# Fitting a nanobody to the face of a TriTu immunity protein

The surface this nanobody covers is a stretch of β-strands and adjoining loops, with a hydrophobic patch bordered by charged side chains, most of them acidic. It belongs to a TriTu family immunity protein from Bacillales.

Target sequence: MLTLLKEWLSQNEKKLEGLGIKLDDLTYSVEGSPDPSLSVDHVSDSSMGRITVWSSKKIDIEVIDFNTGDTKLYEQKEITDDFPNFDLLLENYVKNMQ

Starting nanobody: QVQLQESGGGLVQAGGSLRLSCAASGNLYNGLFIGWYRQAPGKEREFVAAITRRGSTVYADSVKGRFTISRDNAKNTVYLQMNSLKPEDTAVYYCASRSPGYWGQGTQVTVSS

Predicted structure:
């Protein structure tokens, strides 16, 4: 799960930068966590975004509008597929980050 | 312990400078970003500037080139340096932490003509 998200980020970095969405931070959970996670932060002119995935196939997505300080998008989902389509999972994230 | 505490507001003449401080508890300081917002009487709250954990900055167009946001990780404090102040900068300035989301109580900035 975590490696799959990281691969998707690498494959889509130029696309996201072309949309004004820049990678700001990557944070792994502490070593020895019973449910390892990866958090990914993006920044754009309008918004701050975070994607978190867990080895247990959970995903959290959050986008906050800088201008209002309010949440534009908040999703908490369980992923049922071992090889999910992140293009589909993150479609609304990318839209709200623009 | 105080969650977010603004300080440094006051009365200043047009063309002057002020530095605002936002002292944050550790969990709020390490949130998604810390931002400054302002609200003048009879107006909606508006964005001023934000800084991320990694130090990336975003500014409202109205303050670009005059205001600088910065952070001091040793003190868990974010600063807003405000230069070339104008009467339209008069407002209550709020510090906010996002993810988790908290707002400070605000500090008054008054710019006299």
């Amino acid at each position: 799960m975590l490696t799959l998200l990281k691969e998707w980020l690498s494959q889509n970095e130029k696309k996201l930068e072309g949309l004004g969405i820049k990678l700001d931070d990557l944070t792994y959970s502490v070593e020895g966590s019973p449910d390892p996670s990866l958090s990914v932060d993006h920044v754009s002119d309008s918004s701050m975004g975070r994607i978190t995935v867990w080895s247990s196939k959970k995903i959290d997505i959050e986008v906050i509008d800088f201008n209002t300080g309010d949440t534009k998008l908040y999703e908490q989902k369980e992923i049922t597929d071992d090889f999910p389509n992140f293009d589909l999972l993150l479609e609304n994230y990318v839209k709200n980050m623009q | 312990q105080v969650q977010l505490q603004e300080s440094g507001g006051g009365l200043v003449q047009a063309g002057g400078s002020l530095r605002l401080s936002c002292a944050a508890s550790g969990n709020l300081y390490n949130g998604l970003f810390i931002g400054w917002y302002r609200q003048a009487p009879g107006k909606e709250r508006e964005f001023v500037a934000a800084i991320t954990r990694r130090g990336s900055t975003v500014y409202a167009d109205s303050v670009k080139g005059r205001f600088t946001i910065s952070r001091d990780n040793a003190k868990n404090t974010v600063y807003l340096q405000m230069n070339s102040l104008k009467p339209e900068d008069t407002a209550v300035y709020y510090c906010a932490s996002r993810s988790p989301g908290y707002w400070g109580q605000g500090t008054q900035v008054t710019v006299s003509s």

Every structure and every change in binding here comes from computation, not measurement. Residues are numbered sequentially along each chain, without an antibody numbering scheme.

At the start, the nanobody's first binding loop, CDR1, lays Leu32 against target Met48 and Arg50, and Phe33 across target Met48, Ile64 and Phe66. Its framework residues Tyr37 and Phe47 also meet that phenylalanine. CDR2 faces target Asp24 and Asp25, while CDR3 reaches target Glu62, Ile64 and Gly69.

Each round mutates the working design, the best nanobody so far, and is compared with it. Mutations carry forward only when predicted binding improves.

## CDR3 and the hydrophobic patch

What happens when Phe33Val, Arg98Lys and Ser99Asp go in together? The variant is predicted to bind far more weakly, and it has no reliable placement on the target. Valine probably covers less of the hydrophobic patch than the Phe33 ring, and aspartate may be repelled by target Glu62, the hydrogen-bond partner of Ser99.

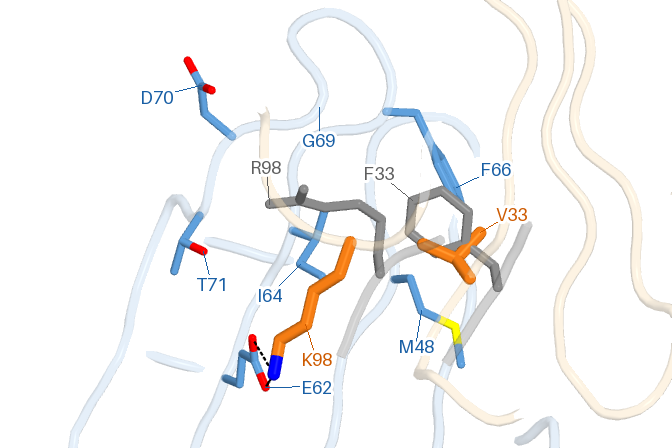
Arg98Lys and Phe33Val, with old side chains in gray, new ones in orange, and target residues including Met48, Ile64 and Phe66 in blue. Throughout, dashed lines are the polar contacts of just the one model drawn; the discussion ignores those that don't recur across predictions.

How do Arg54Lys, Val58Phe and Ser99Gln fare? They give a nanobody predicted to bind more weakly. Lys54 still touches target Asp25 but lacks arginine's salt bridge, and Gln99 gives up the hydrogen bond to target Glu62. Position 58 moves from target Phe66 to Val43 and Met48. Nanobody Ala50 also leaves target Phe66, and Arg98 loses its bond to the target Gly69 backbone.

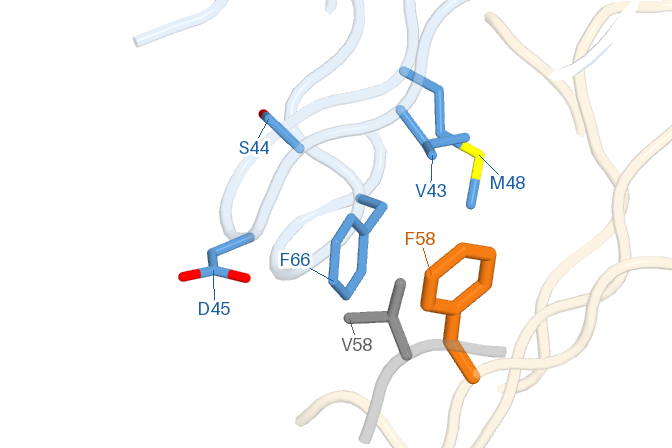
Val58Phe beside target Val43, Met48 and Phe66.

## CDR2 and the aspartate pair

What about Thr52Trp, Arg54Tyr and Ser99Thr? This combination is predicted to bind much more weakly. No dependable complex emerges, but the old contacts suggest a reason: bulky aromatics replace a small hydrogen-bond partner of target Asp24 and a positive charge paired with target Asp25.

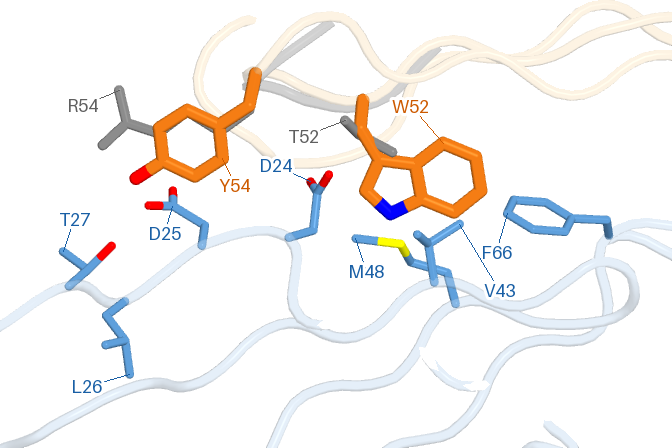
Thr52Trp and Arg54Tyr, overlaid on the working design's pose near target Asp24, Asp25 and Met48.

Does pairing Thr52Pro with Arg53Lys change things? The pair is predicted to bind more weakly. Lys53 gains a salt bridge to target Asp25. Proline keeps contact with target Met48 but has no hydroxyl to offer target Asp24, and nanobody Ser56 loses its bond to that aspartate too. Those losses may outweigh the new bridge.

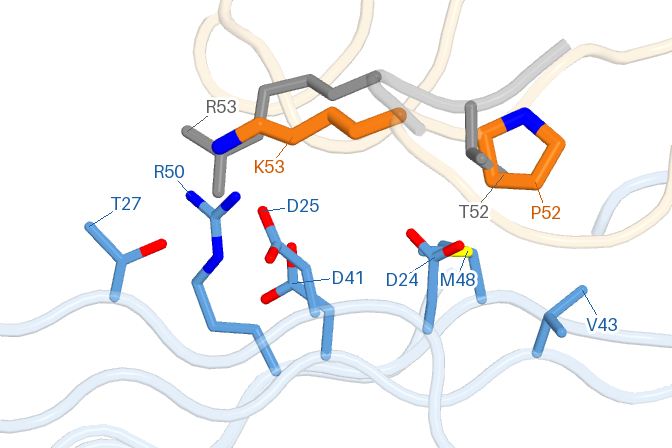
Arg53Lys and Thr52Pro with target Asp24, Asp25, Met48 and Arg50.

And Arg53Lys with Arg54Gly? This variant is predicted to bind more tightly and becomes the working design. Lys53 takes over the salt bridge to target Asp25 from Arg54 and adds a hydrogen bond to target Thr27, while Gly54 bonds to target Asp24 through its backbone. Glycine allows backbone angles that other residues resist, which may help the loop turn toward the carboxylate.

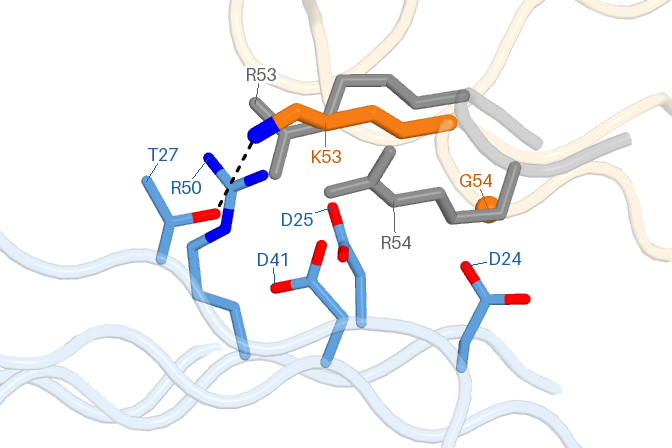
Arg53Lys and Arg54Gly facing target Asp24, Asp25 and Thr27.

## CDR1 and CDR2 across the strands

What comes of Phe33Gly, Gly54Met and Ser56Asp? The result is predicted to bind far more weakly, with no trustworthy bound structure. Removing the Phe33 ring probably leaves the hydrophobic patch poorly covered. Gly54 and Ser56 both bond to target Asp24 in the working design, and an aspartate at 56 would face a like charge.

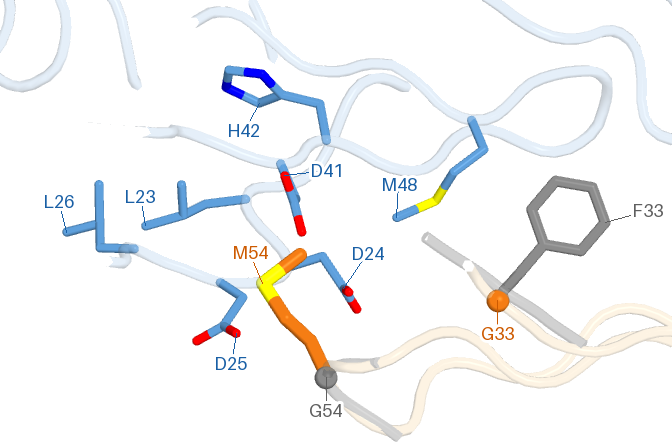
Phe33Gly and Gly54Met, superimposed on the working design's pose beside target Asp24, Asp25 and Met48.

How does the nanobody respond to Phe33Lys and Lys53Arg? It is predicted to bind much more weakly, and its position on the target is uncertain. Lysine at 33 would bring a charge onto target Met48, Ile64 and Phe66, while restoring arginine at 53 may forfeit the links to target Asp25 and Thr27.

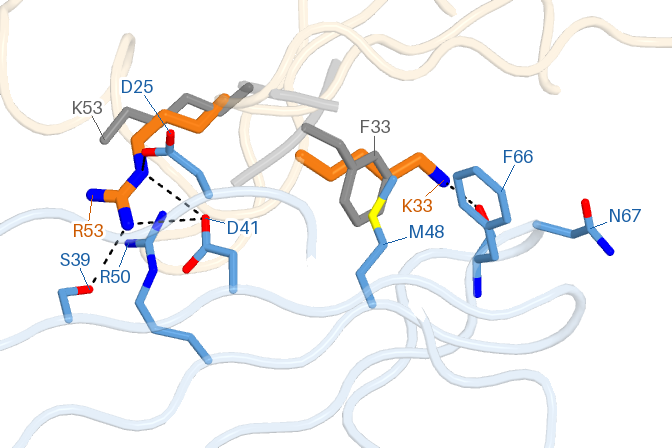
Lys53Arg and Phe33Lys among target Asp25, Met48, Arg50 and Phe66.

What do Leu32His, Thr52Arg and Lys53Asn do? Together they yield a variant predicted to bind far more weakly. Without a convincing pose, the reasons are guesses: asparagine cannot form a salt bridge with target Asp25, arginine may crowd threonine's space, and histidine is a more polar neighbor for target Met48.

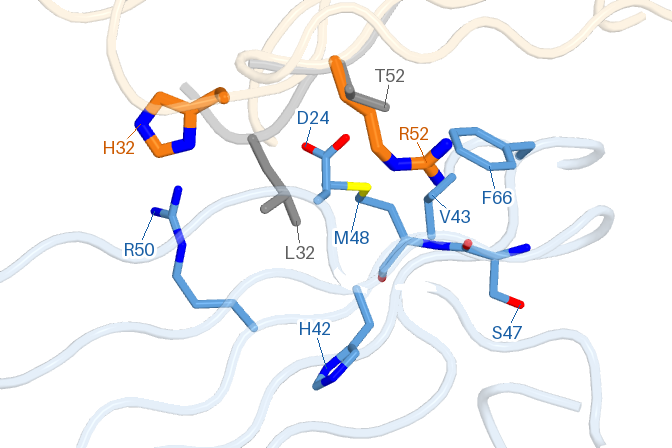
Thr52Arg and Leu32His, placed on the working design's pose near target Asp24, Met48 and Arg50.

Where do Leu32Phe, Gly54Asn and Ser56Asp lead? Again the nanobody is predicted to bind much more weakly, and no clear arrangement emerges. Asp56 may repel target Asp24, though the loss of glycine or the larger side chain beside target Asp41, Met48 and Arg50 could also matter.

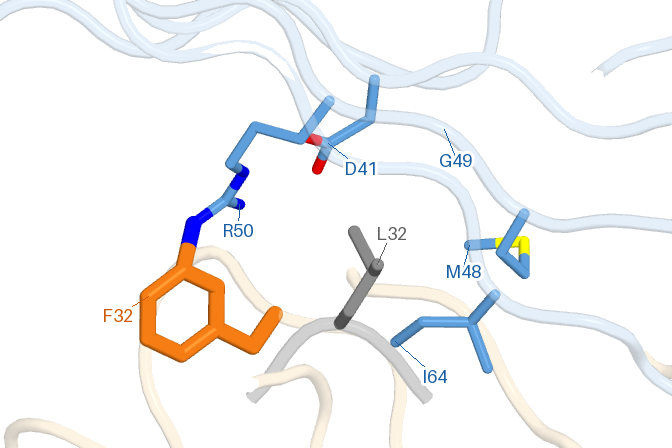
Leu32Phe next to target Asp41, Met48 and Arg50.

What if Gly31Ala accompanies Thr52Pro? The nanobody is predicted to bind more tightly, and both mutations are kept. Ala31 makes no lasting target contact. Pro52 loses threonine's hydrogen bond but rests against target Asp24 and Met48, and the backbones of nanobody Gly55 and Ser56 now bond to that aspartate.

Proline may hold the turn with its backbone NH groups facing the carboxylate. The same mutation appears in a losing variant that still has Arg54, so its value may depend on Gly54, although Ala31's contribution cannot be separated.

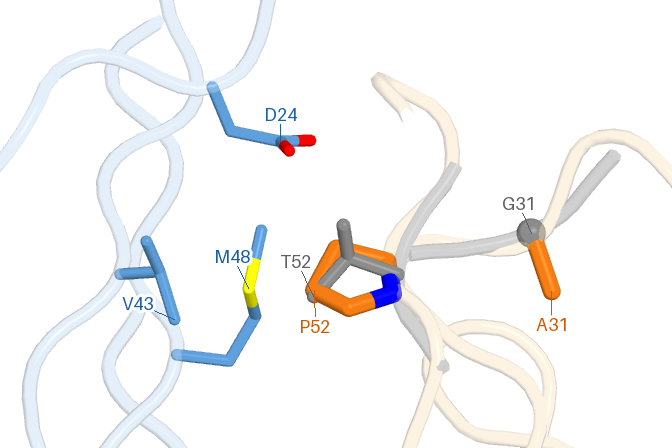
Thr52Pro and Gly31Ala, shown with target Asp24, Val43 and Met48.

How do Leu32Phe, Ser56Thr and Val58His compare? This variant is predicted to bind far more weakly. Phe32 extends its reach to target Gly49 and Ile64, Thr56 preserves serine's bonds, and His58 adds a hydrogen bond to the target Asp45 backbone. The contacts look richer and do not explain the result.

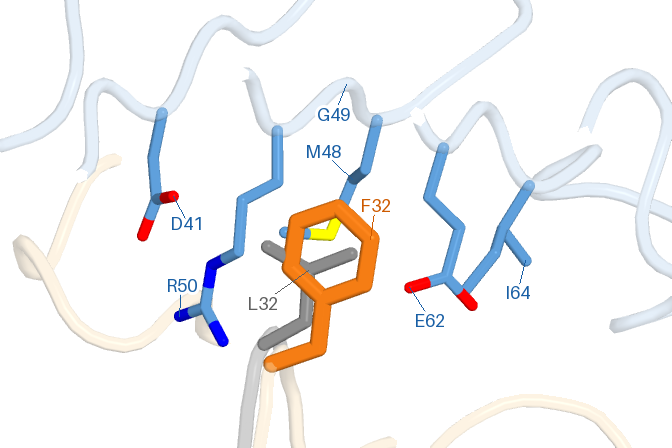
Leu32Phe amid target Met48, Gly49, Arg50 and Ile64.

What is the effect of Pro52Glu with Gly55Arg? The design is predicted to bind much more weakly and cannot be placed with confidence. Glutamate would put a negative charge beside target Asp24, and replacing Gly55 may distort the backbone that bonds to it.

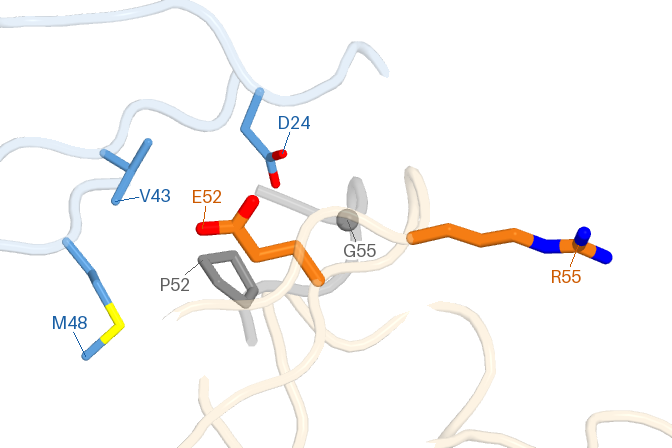
Pro52Glu and Gly55Arg near target Asp24, Val43 and Met48.

And Leu32Asp with Val58His? This pair is also predicted to bind far more weakly. Asp32 forms a salt bridge with target Arg50, and His58 stays against target Phe66, but the nanobody shifts. Leucine's contact with target Met48 disappears, and nanobody Phe33 leaves target Ile64 and Phe66. Even another bridge, from nanobody Arg45 to target Asp70, apparently cannot replace that hydrophobic packing.

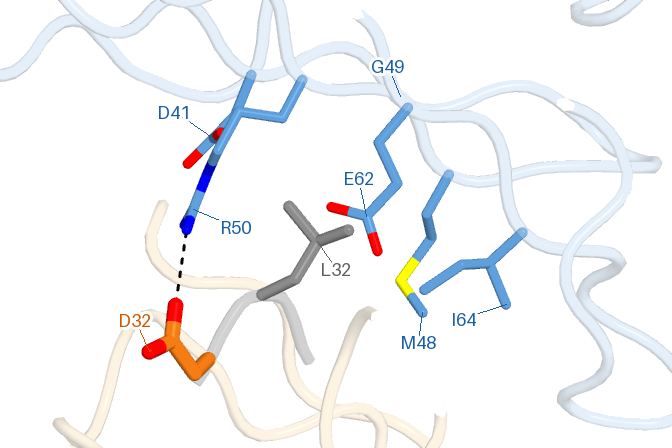
Leu32Asp with target Asp41, Met48 and Arg50.

## CDR3 and the rim of the site

What do Thr57Leu, Arg98Met and Gly101Ser bring? The variant is predicted to bind more tightly, so all three join the working design. Met98 lies against target Gly69, giving up arginine's hydrogen bond there and its contact with target Ile64. Positions 57 and 101 have no persistent target contact before or after.

Elsewhere, the backbone of nanobody Asn30 gains a hydrogen bond to target Arg50, though Lys53 also comes close to that like charge. The benefit may be indirect, since the contacts point to no single cause.

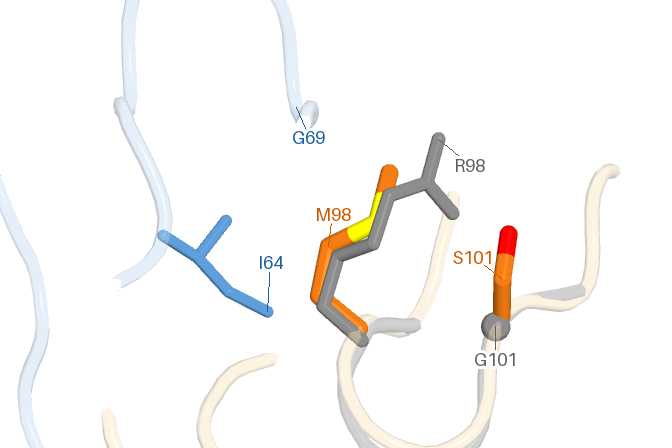
Arg98Met and Gly101Ser, shown with target Ile64 and Gly69.

## The hydrophobic patch and its acidic border

How does Phe33Lys fare alongside Ser56Asn? The nanobody is predicted to bind much more weakly. Lys33 touches target Met48 and Phe66 and bonds to the latter's backbone, but loses target Ile64. Asn56 keeps a side-chain bond to target Asp24 without serine's backbone bond. A slender, charged chain is probably a poor substitute for a ring on this patch.

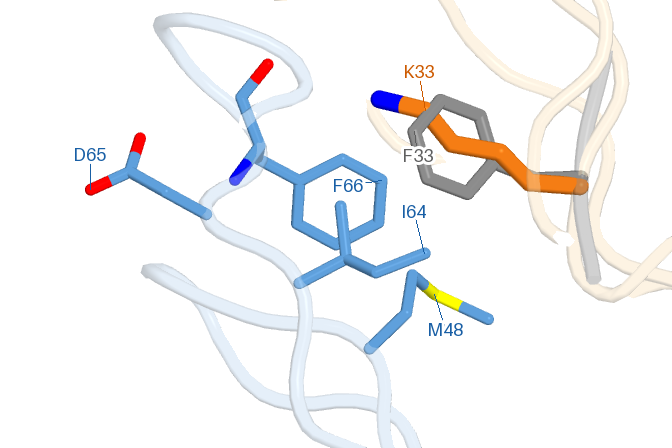
Phe33Lys beside target Met48, Ile64 and Phe66.

What follows from Ala31Pro and Gly54Leu? They produce a variant predicted to bind far more weakly. Position 31 only grazes target Arg50 either way. Leu54 retains its backbone bond and adds packing against target Asp24 and Asp25. Nanobody Lys53 gains a backbone bond to that first aspartate, but Ser56 stops bonding to it altogether, suggesting a rearranged turn.

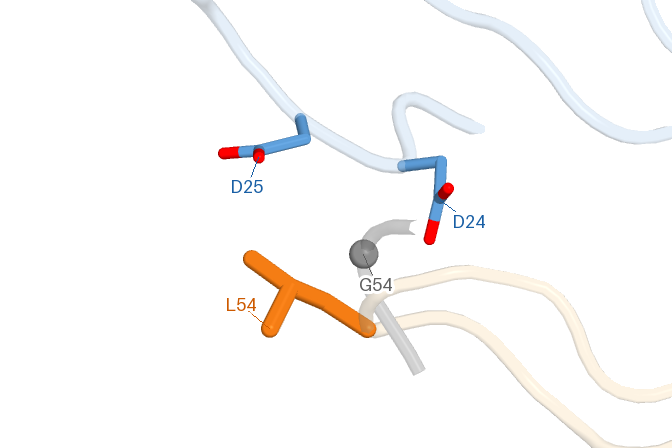
Gly54Leu facing target Asp24 and Asp25.

What about Leu32Asp with Pro52Leu? This design is predicted to bind much more weakly. Asp32 pairs with target Arg50 but also sits near the like charge of target Asp41. Leu52 spreads over more of the target, while nanobody Phe33 loses target Ile64, Ala50 loses target Phe66, and Asn30 loses its bond to target Arg50. The larger residue may be displacing its neighbors.

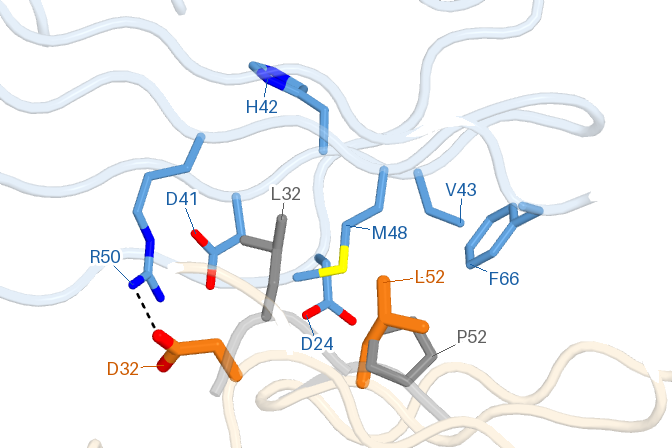
Pro52Leu and Leu32Asp among target Asp41, Met48, Arg50 and Phe66.

How do Ser56Thr and Ser99Gly play out? The variant is predicted to bind about as tightly as the working design, which stays in place. Thr56 keeps serine's bonds to target Asp24 and adds contact with target Val43. Gly99 drops the hydrogen bond to target Glu62, while the backbone of nanobody Ala31 gains one to target Arg50. Gains and losses may cancel, or each may matter little.

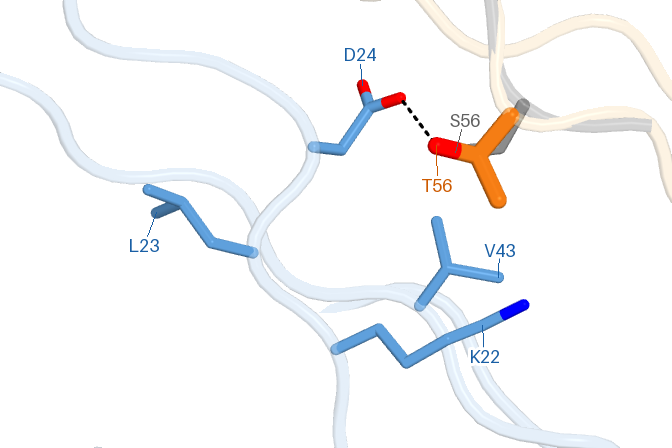
Ser56Thr next to target Asp24 and Val43.

What happens with Pro52Thr and Gly54Ile? The nanobody is predicted to bind more weakly. Thr52 regains its hydrogen bond to target Asp24, and Ile54 rests on target Asp24 and Asp25, but the backbone bonds from nanobody positions 54 to 56 disappear. Added side-chain contact seems not to make up for them.

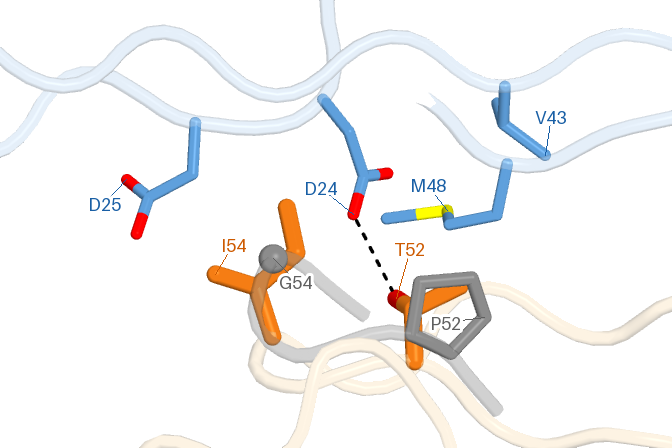
Pro52Thr and Gly54Ile with target Asp24, Asp25 and Met48.

## What this surface asks of a binder

The best design overall carries Gly31Ala, Thr52Pro, Arg53Lys, Arg54Gly, Thr57Leu, Arg98Met and Gly101Ser. It is predicted to bind far more tightly than the starting nanobody, with a confidently modelled interface.

Final sequence: QVQLQESGGGLVQAGGSLRLSCAASGNLYNALFIGWYRQAPGKEREFVAAIPKGGSLVYADSVKGRFTISRDNAKNTVYLQMNSLKPEDTAVYYCASMSPSYWGQGTQVTVSS

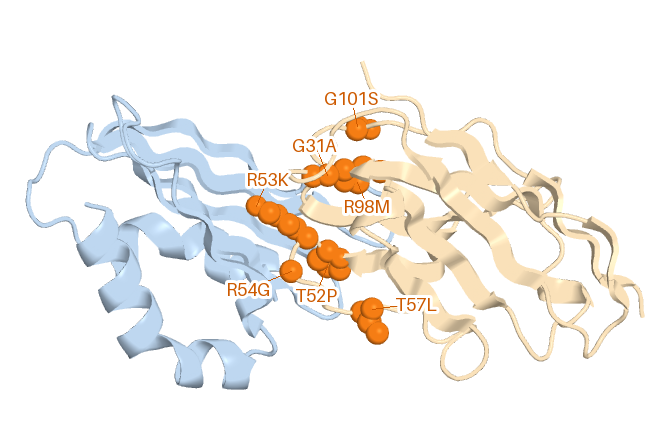
The whole final complex, with the target in pale blue, the nanobody in pale orange and side chains that differ from the start as orange spheres.

The predictions favor hydrophobic cover for target Met48, Ile64 and Phe66. On the nanobody, that means leucine at 32 and phenylalanine at 33, supported by Tyr37, Phe47, Ala50 and Val58.

At the acidic border, they favor a compact CDR2 turn: proline at 52, lysine at 53 to reach target Asp25 and Thr27, glycines at 54 and 55, and a small hydroxyl side chain at 56. This arrangement holds target Asp24 largely through backbone hydrogen bonds. CDR3 appears more tolerant, since methionine serves at 98 and the bond from Ser99 can be lost in one combination without a predicted cost.

Because every round combines mutations, the cautions are patterns rather than isolated effects. The predictions disfavor charges at nanobody positions 32 and 33, acidic residues facing target Asp24, large side chains at 52, and replacements for the turn's glycines. They consistently prefer an intact turn and a covered hydrophobic patch to new contacts gained at the expense of either.